Researcher: The target is a bulb-type lectin domain-containing protein from Streptomyces: MTSKPKGKLMRTLMVGAAVLASLTLTTSAHAAAGSDHLNAGEALYPGQSISNETASGLTTLTMQDNGDLVLQASDGRVCWHSNTTTGFYAIYQSDDNFVVYDQGNHPVWASGTQGDGGDTTNVNMYGQVWVGEDEITGGYCVQ

The starting design is a 64-residue minibinder: MTPIEAYAAARRQLRAMGYTPIRLYRADPSVVELIARRDGSSEQAESFVFRYDGRRPPVLVRRR

The predicted pose of the binder on its target:
Amino acid sequence: MTSKPKGKLMRTLMVGAAVLASLTLTTSAHAAAGSDHLNAGEALYPGQSISNETASGLTTLTMQDNGDLVLQASDGRVCWHSNTTTGFYAIYQSDDNFVVYDQGNHPVWASGTQGDGGDTTNVNMYGQVWVGEDEITGGYCVQ
Amino acid sequence: MTPIEAYAAARRQLRAMGYTPIRLYRADPSVVELIARRDGSSEQAESFVFRYDGRRPPVLVRRR
């Protein structure tokens, strides 16, 4: 049974015994084939990521606590980032846009891919980020 | 055909076969490999390898 980590409004437990309130549930986004993609309506909250194995190790797209959405190769090199300081969550929307919102739900970055077709935002085996049918990171993210 | 065009074309073929959601595992000069699950039916995603050569629609050559 999948654990249904919810945003701040809805939560349960992990790690063994999730405690609710104060012990923040660090919840993983629910993803279909492991943690390499977001389906429509799925989001990364601070500290959450999607990733994929590449020839040089795991490449990870993380919504960082500092408000930036960052793609890093396995050695920590930043291949791409949204360059935001107030981002709170990054969500793949049913309109095929991938958007970083602040805590007041104002968009602070968007892929601009709405209507271009696609089902997910994913990181692939070359460490590229694809939002639907659009590659948005400009190259491979491998060591 | 560019790898982007090949992915889009292959995705349209898989959607017509009832697969969603679909994502790109790799795009190489003559091959795109997509990961997809039949809508609402399978717990495990499948890999679909398409070959393309720039003049014809991608052709599914392997399914796993």

How does it sit?

Modeller: Every structure and binding verdict here is a prediction, not a measurement. The binder's first strand makes backbone hydrogen bonds to target D119, N122 and M125, with binder R23 salt-bridged to target D36. From the first helix, I4 and Y7 rest on target W130, while R11 pairs with target D119 and E133.

Researcher: Say we put R23Y into the binder. Predicted gain, loss, or no real change in binding?

Modeller: A large loss. Arginine lies against target D36, H37, T120 and N122, and tyrosine leaves no reliable docking. Losing the charge pair with D36 may matter in this design.

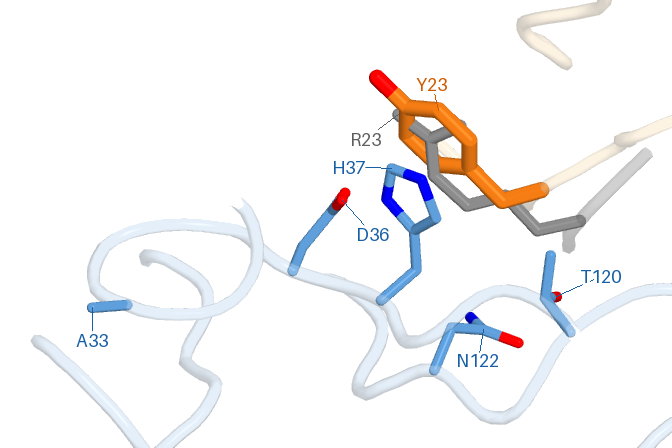
R23Y near target D36, H37, T120 and N122, with the old side chain gray, the new one orange and target residues blue. These views use one predicted model apiece and draw its polar contacts as dashes; only those that persist from model to model count as bonds in the text.

Researcher: Is Y7F predicted to be a weaker or stronger partner?

Modeller: Stronger, and it becomes the incumbent, our best design so far. Both rings contact target W130 and E133, so perhaps this spot prefers a nonpolar ring without a hydroxyl to accommodate.

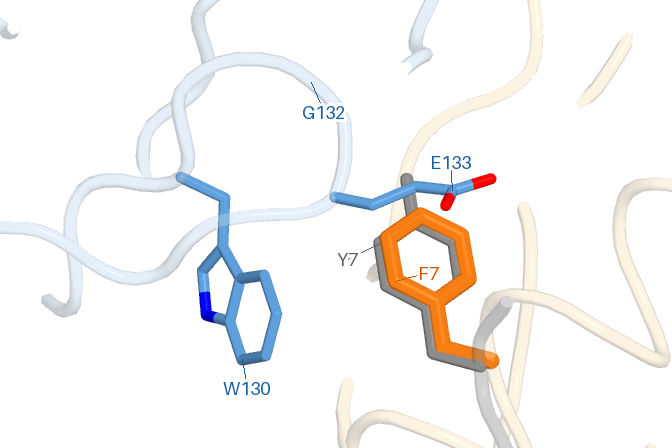
Y7F beside target W130, G132 and E133.

Researcher: With F7 in place, how is predicted binding affected by R23Y?

Modeller: Very negatively. The arginine's salt bridge to target D36 goes, and again the mutant finds no convincing position.

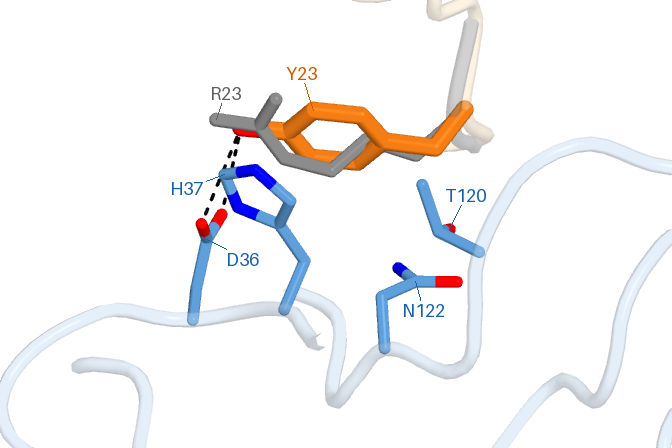
R23Y among target D36, H37, T120 and N122.

Researcher: True or false: relative to the incumbent, P21D is expected to favor binding.

Modeller: False; it would strongly disfavor it. Proline rests against target D119, and with aspartate the placement becomes uncertain. Repulsion between the acids is a plausible cause.

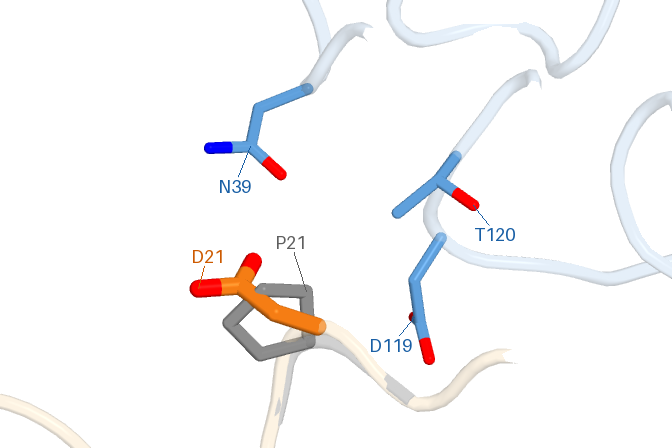
P21D overlaid on the earlier pose, near target N39, D119 and T120.

Researcher: Y25M: predicted gain, loss, or no change?

Modeller: A loss. Methionine keeps both the backbone hydrogen bond and the packing with target M125, so the contacts don't explain it. A flat ring may support this stretch better than a flexible chain.

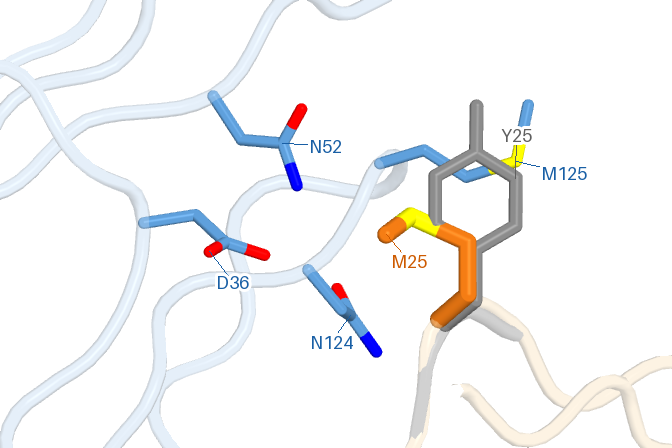
Y25M near target N52, N124 and M125.

Researcher: Does A8R make a weaker or stronger partner in the model?

Modeller: Apparently neither, so it isn't kept. Alanine only grazes target E133, whereas arginine forms salt bridges with E133 and D134. Solvation costs may offset the attraction.

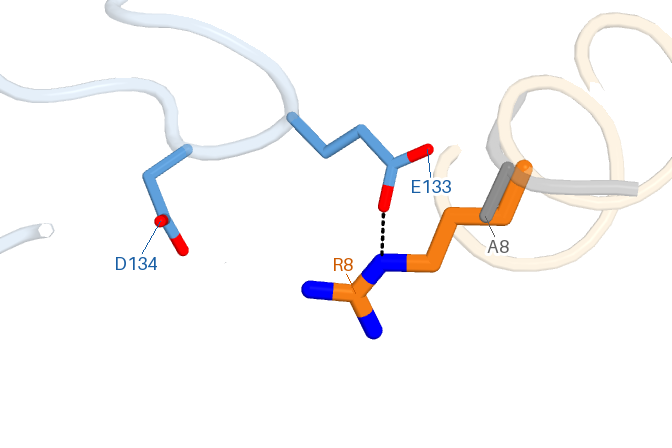
A8R beside target E133 and D134.

Researcher: How does A8R+A27M+Q44P affect predicted binding?

Modeller: Positively, and all three carry forward. R8 pairs with target E133. Where A27 merely brushed target Y126 and Y140, M27 lies against W130 and hydrogen-bonds to Y126 through its backbone, though binder D28 stops packing against Y126. Loop position 44 makes no lasting contact either way. Extra nonpolar cover for W130 could help, but M27's share isn't isolated.

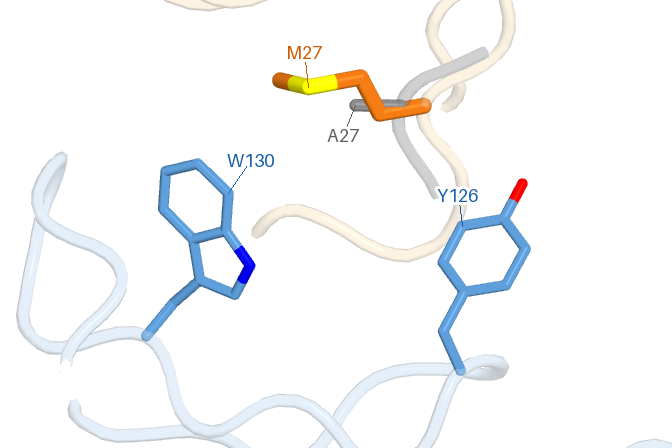
A27M with target Y126 and W130.

Researcher: True or false: L24Y should favor binding.

Modeller: False; predicted binding falls sharply. Leucine touches target W130 while its backbone bonds to N122. The tyrosine mutant has no dependable pose, perhaps because its ring crowds that junction.

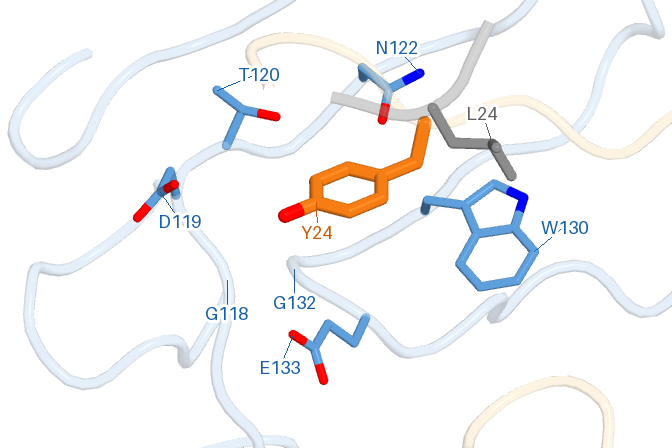
L24Y near target N122, W130 and E133.

Researcher: Suppose we make F7L+R8W+I22A. Is a gain, a loss or no change expected?

Modeller: A large loss, with no trustworthy docking. This removes the ring against target W130, a salt bridge to E133, and a strand-favoring side chain where the binder's backbone bonds to target D119. Any could be responsible.

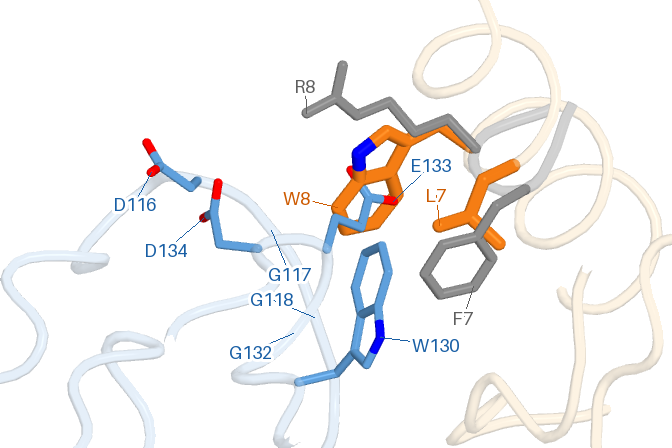
R8W and F7L overlaid on the earlier pose, near target W130, E133 and D134.

Researcher: Is R23K a weaker or stronger partner, as modelled?

Modeller: Much weaker. Lysine keeps the charge that pairs with target D36, yet the complex is no longer well defined. Arginine's flat end may suit the surface around target H37 and N122 in a way charge alone cannot.

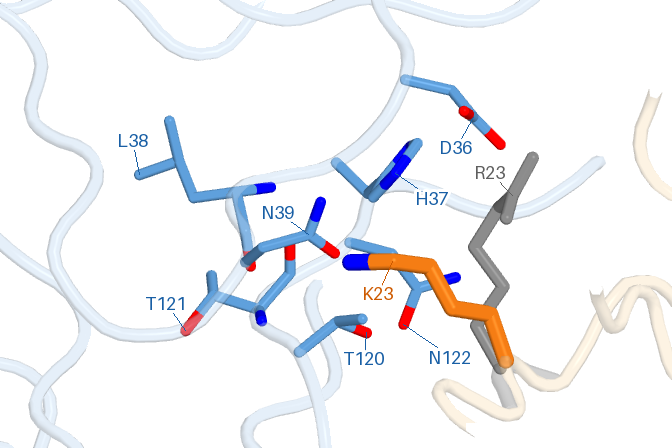
R23K overlaid on the earlier pose, near target D36, H37 and N122.

Researcher: What does F7Y do to predicted binding?

Modeller: It lowers it greatly. Tyrosine still contacts target W130 and E133, and even adds a hydrogen bond to the backbone of G132. The contacts don't account for the drop, but it agrees with the earlier preference for phenylalanine.

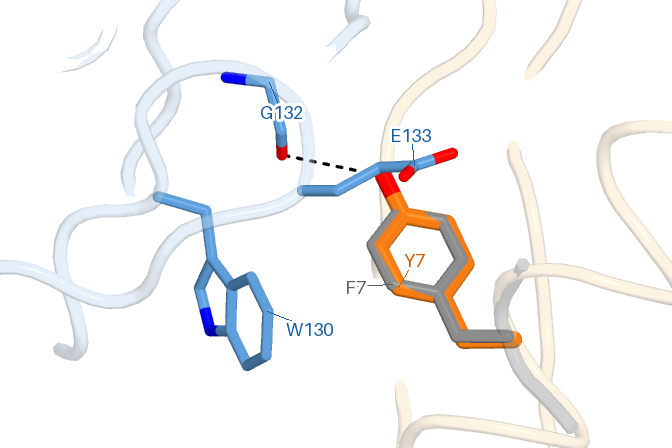
F7Y with target W130, G132 and E133.

Researcher: True or false: the model has P3F favoring binding.

Modeller: False; it strongly disfavors it. Proline has no consistent target contact, whereas phenylalanine reaches target W130, and binder I4 gains contact with E133. Those additions don't explain the loss. Proline may help start the helix.

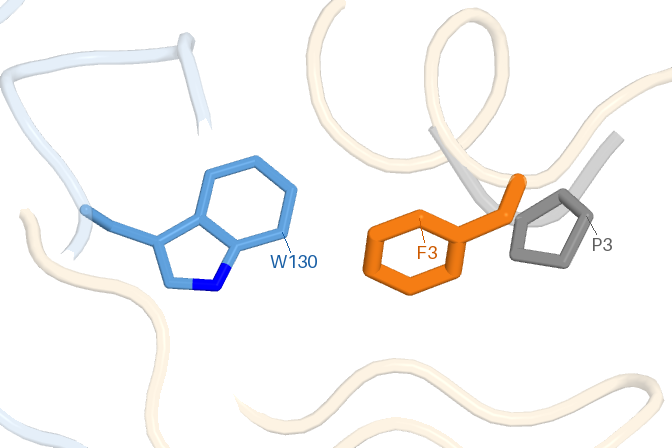
P3F beside target W130.

Researcher: And R11N+T20K+L24N: predicted gain, loss, or no change?

Modeller: A large loss, leaving the placement unresolved. Asparagines replace the arginine bridging target D119 and E133 and the leucine against W130, while T20 only skimmed D119. Losing charge pairing or nonpolar packing could each hurt, but the effects can't be separated.

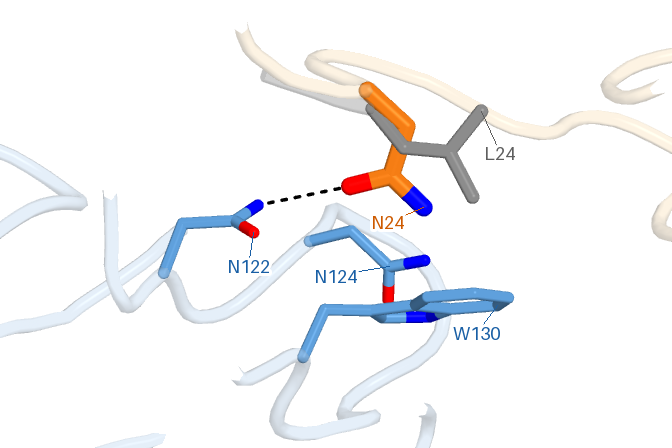
L24N near target N122, N124 and W130.

Researcher: On the present incumbent, is R23Y predicted to be weaker or stronger?

Modeller: Stronger, and it is kept. Tyrosine gives up the salt bridge but hydrogen-bonds to target D36 and H37, packing against both, plus T120 and N122. Since its last failure, the binder has acquired A8R+A27M+Q44P. Those may steady the complex enough for the ring to settle.

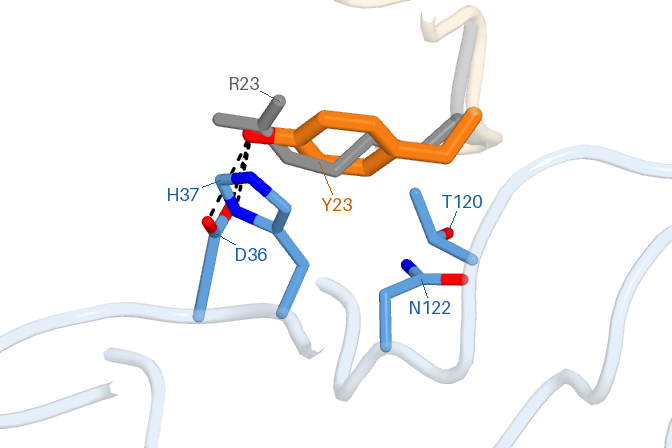
R23Y against target D36, H37, T120 and N122.

Researcher: How is expected binding affected by F7Y+R8K+R11Y?

Modeller: Very negatively, and no clear pose remains. It changes the ring on target W130 and both arginines facing the acidic patch of D119 and E133. F7Y alone was damaging earlier, so this says little about the others.

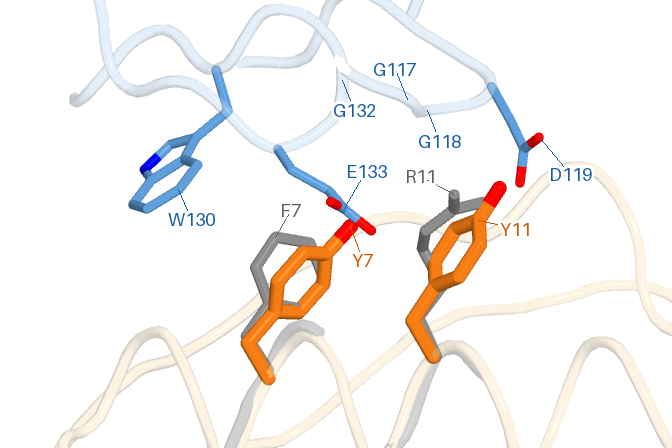
R11Y and F7Y overlaid on the earlier pose, near target D119, W130 and E133.

Researcher: True or false: Y25L is predicted to favor binding.

Modeller: False; it would strongly disfavor it. Tyrosine packs and pairs backbones with target M125, while leucine yields no credible docking. Taken with Y25M, this suggests that being hydrophobic isn't enough here.

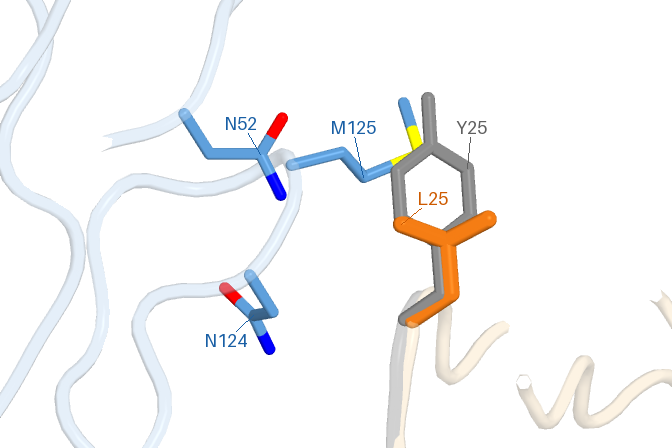
Y25L overlaid on the earlier pose, near target N52, N124 and M125.

Researcher: Say we introduce Y23E. Predicted gain, loss, or no change?

Modeller: A large loss, without a secure pose. The ring that hydrogen-bonds to target D36 and H37 gives way to an acid, which D36 probably repels.

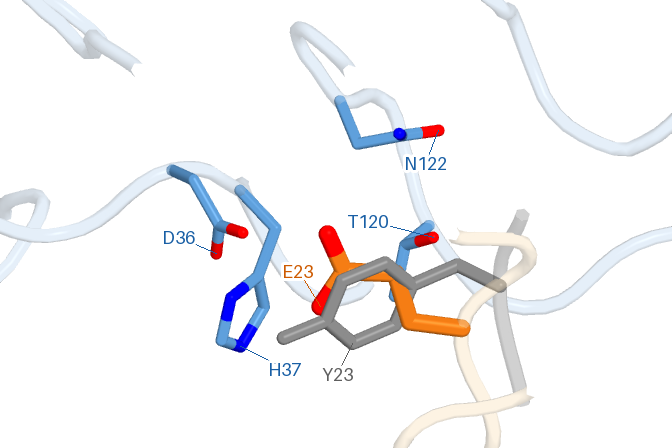
Y23E near target D36, H37, T120 and N122.

Researcher: Is R8Y expected to be a weaker or stronger partner?

Modeller: Far weaker. The salt bridge to target E133 goes, and the docking becomes doubtful. Alanine served about as well as arginine earlier, so the ring's bulk may matter as well as the missing charge.

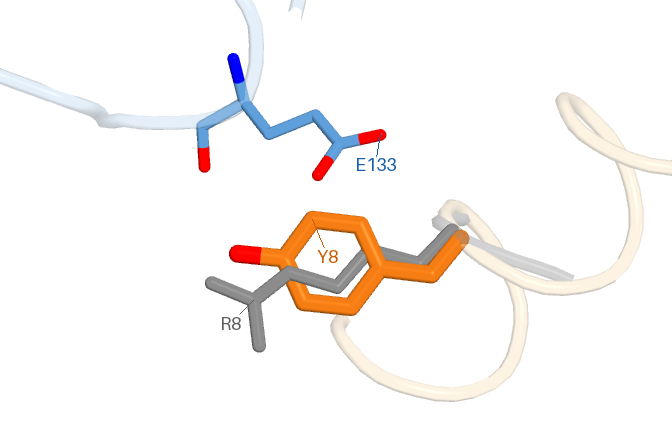
R8Y overlaid on the earlier pose, beside target E133.

Researcher: Which design comes out best overall?

Modeller: The one carrying Y7F+A8R+R23Y+A27M+Q44P, which has a confidently modelled interface and is predicted to bind far better than the start: MTPIEAFRAARRQLRAMGYTPIYLYRMDPSVVELIARRDGSSEPAESFVFRYDGRRPPVLVRRR

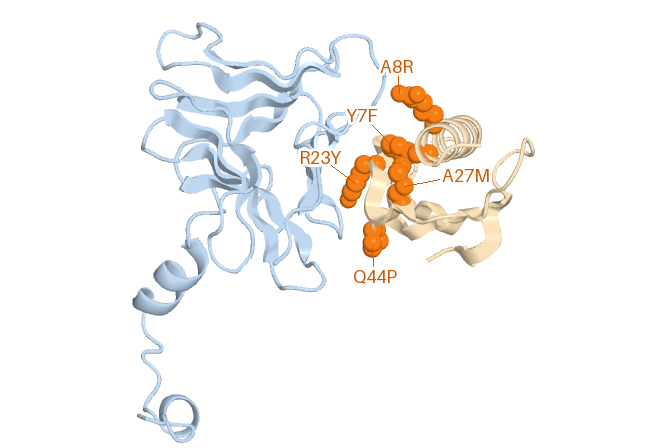
The whole final complex, with the target pale blue, the binder pale orange and side chains that differ from the start as orange spheres.

Researcher: So what does this target want from a binder?

Modeller: The predictions favor a strand whose backbone bonds to target D119, N122, M125 and Y126, with nonpolar side chains gathered around target W130: binder I4, F7, L24 and M27. Binder R11 and R8 meet the acidic patch of target D119 and E133, though R8 brings no gain alone. Binder position 25 prefers tyrosine to methionine or leucine. Position 23 needs a flat, hydrogen-bonding side chain by target D36 and H37: arginine serves, and tyrosine does better only with A8R+A27M+Q44P present.

The predictions argue against acids at binder positions 21 and 23, lysine at 23, a hydroxyl on the ring at 7, and large aromatics at 3, 8 and 24. An added contact does not by itself mean better predicted binding.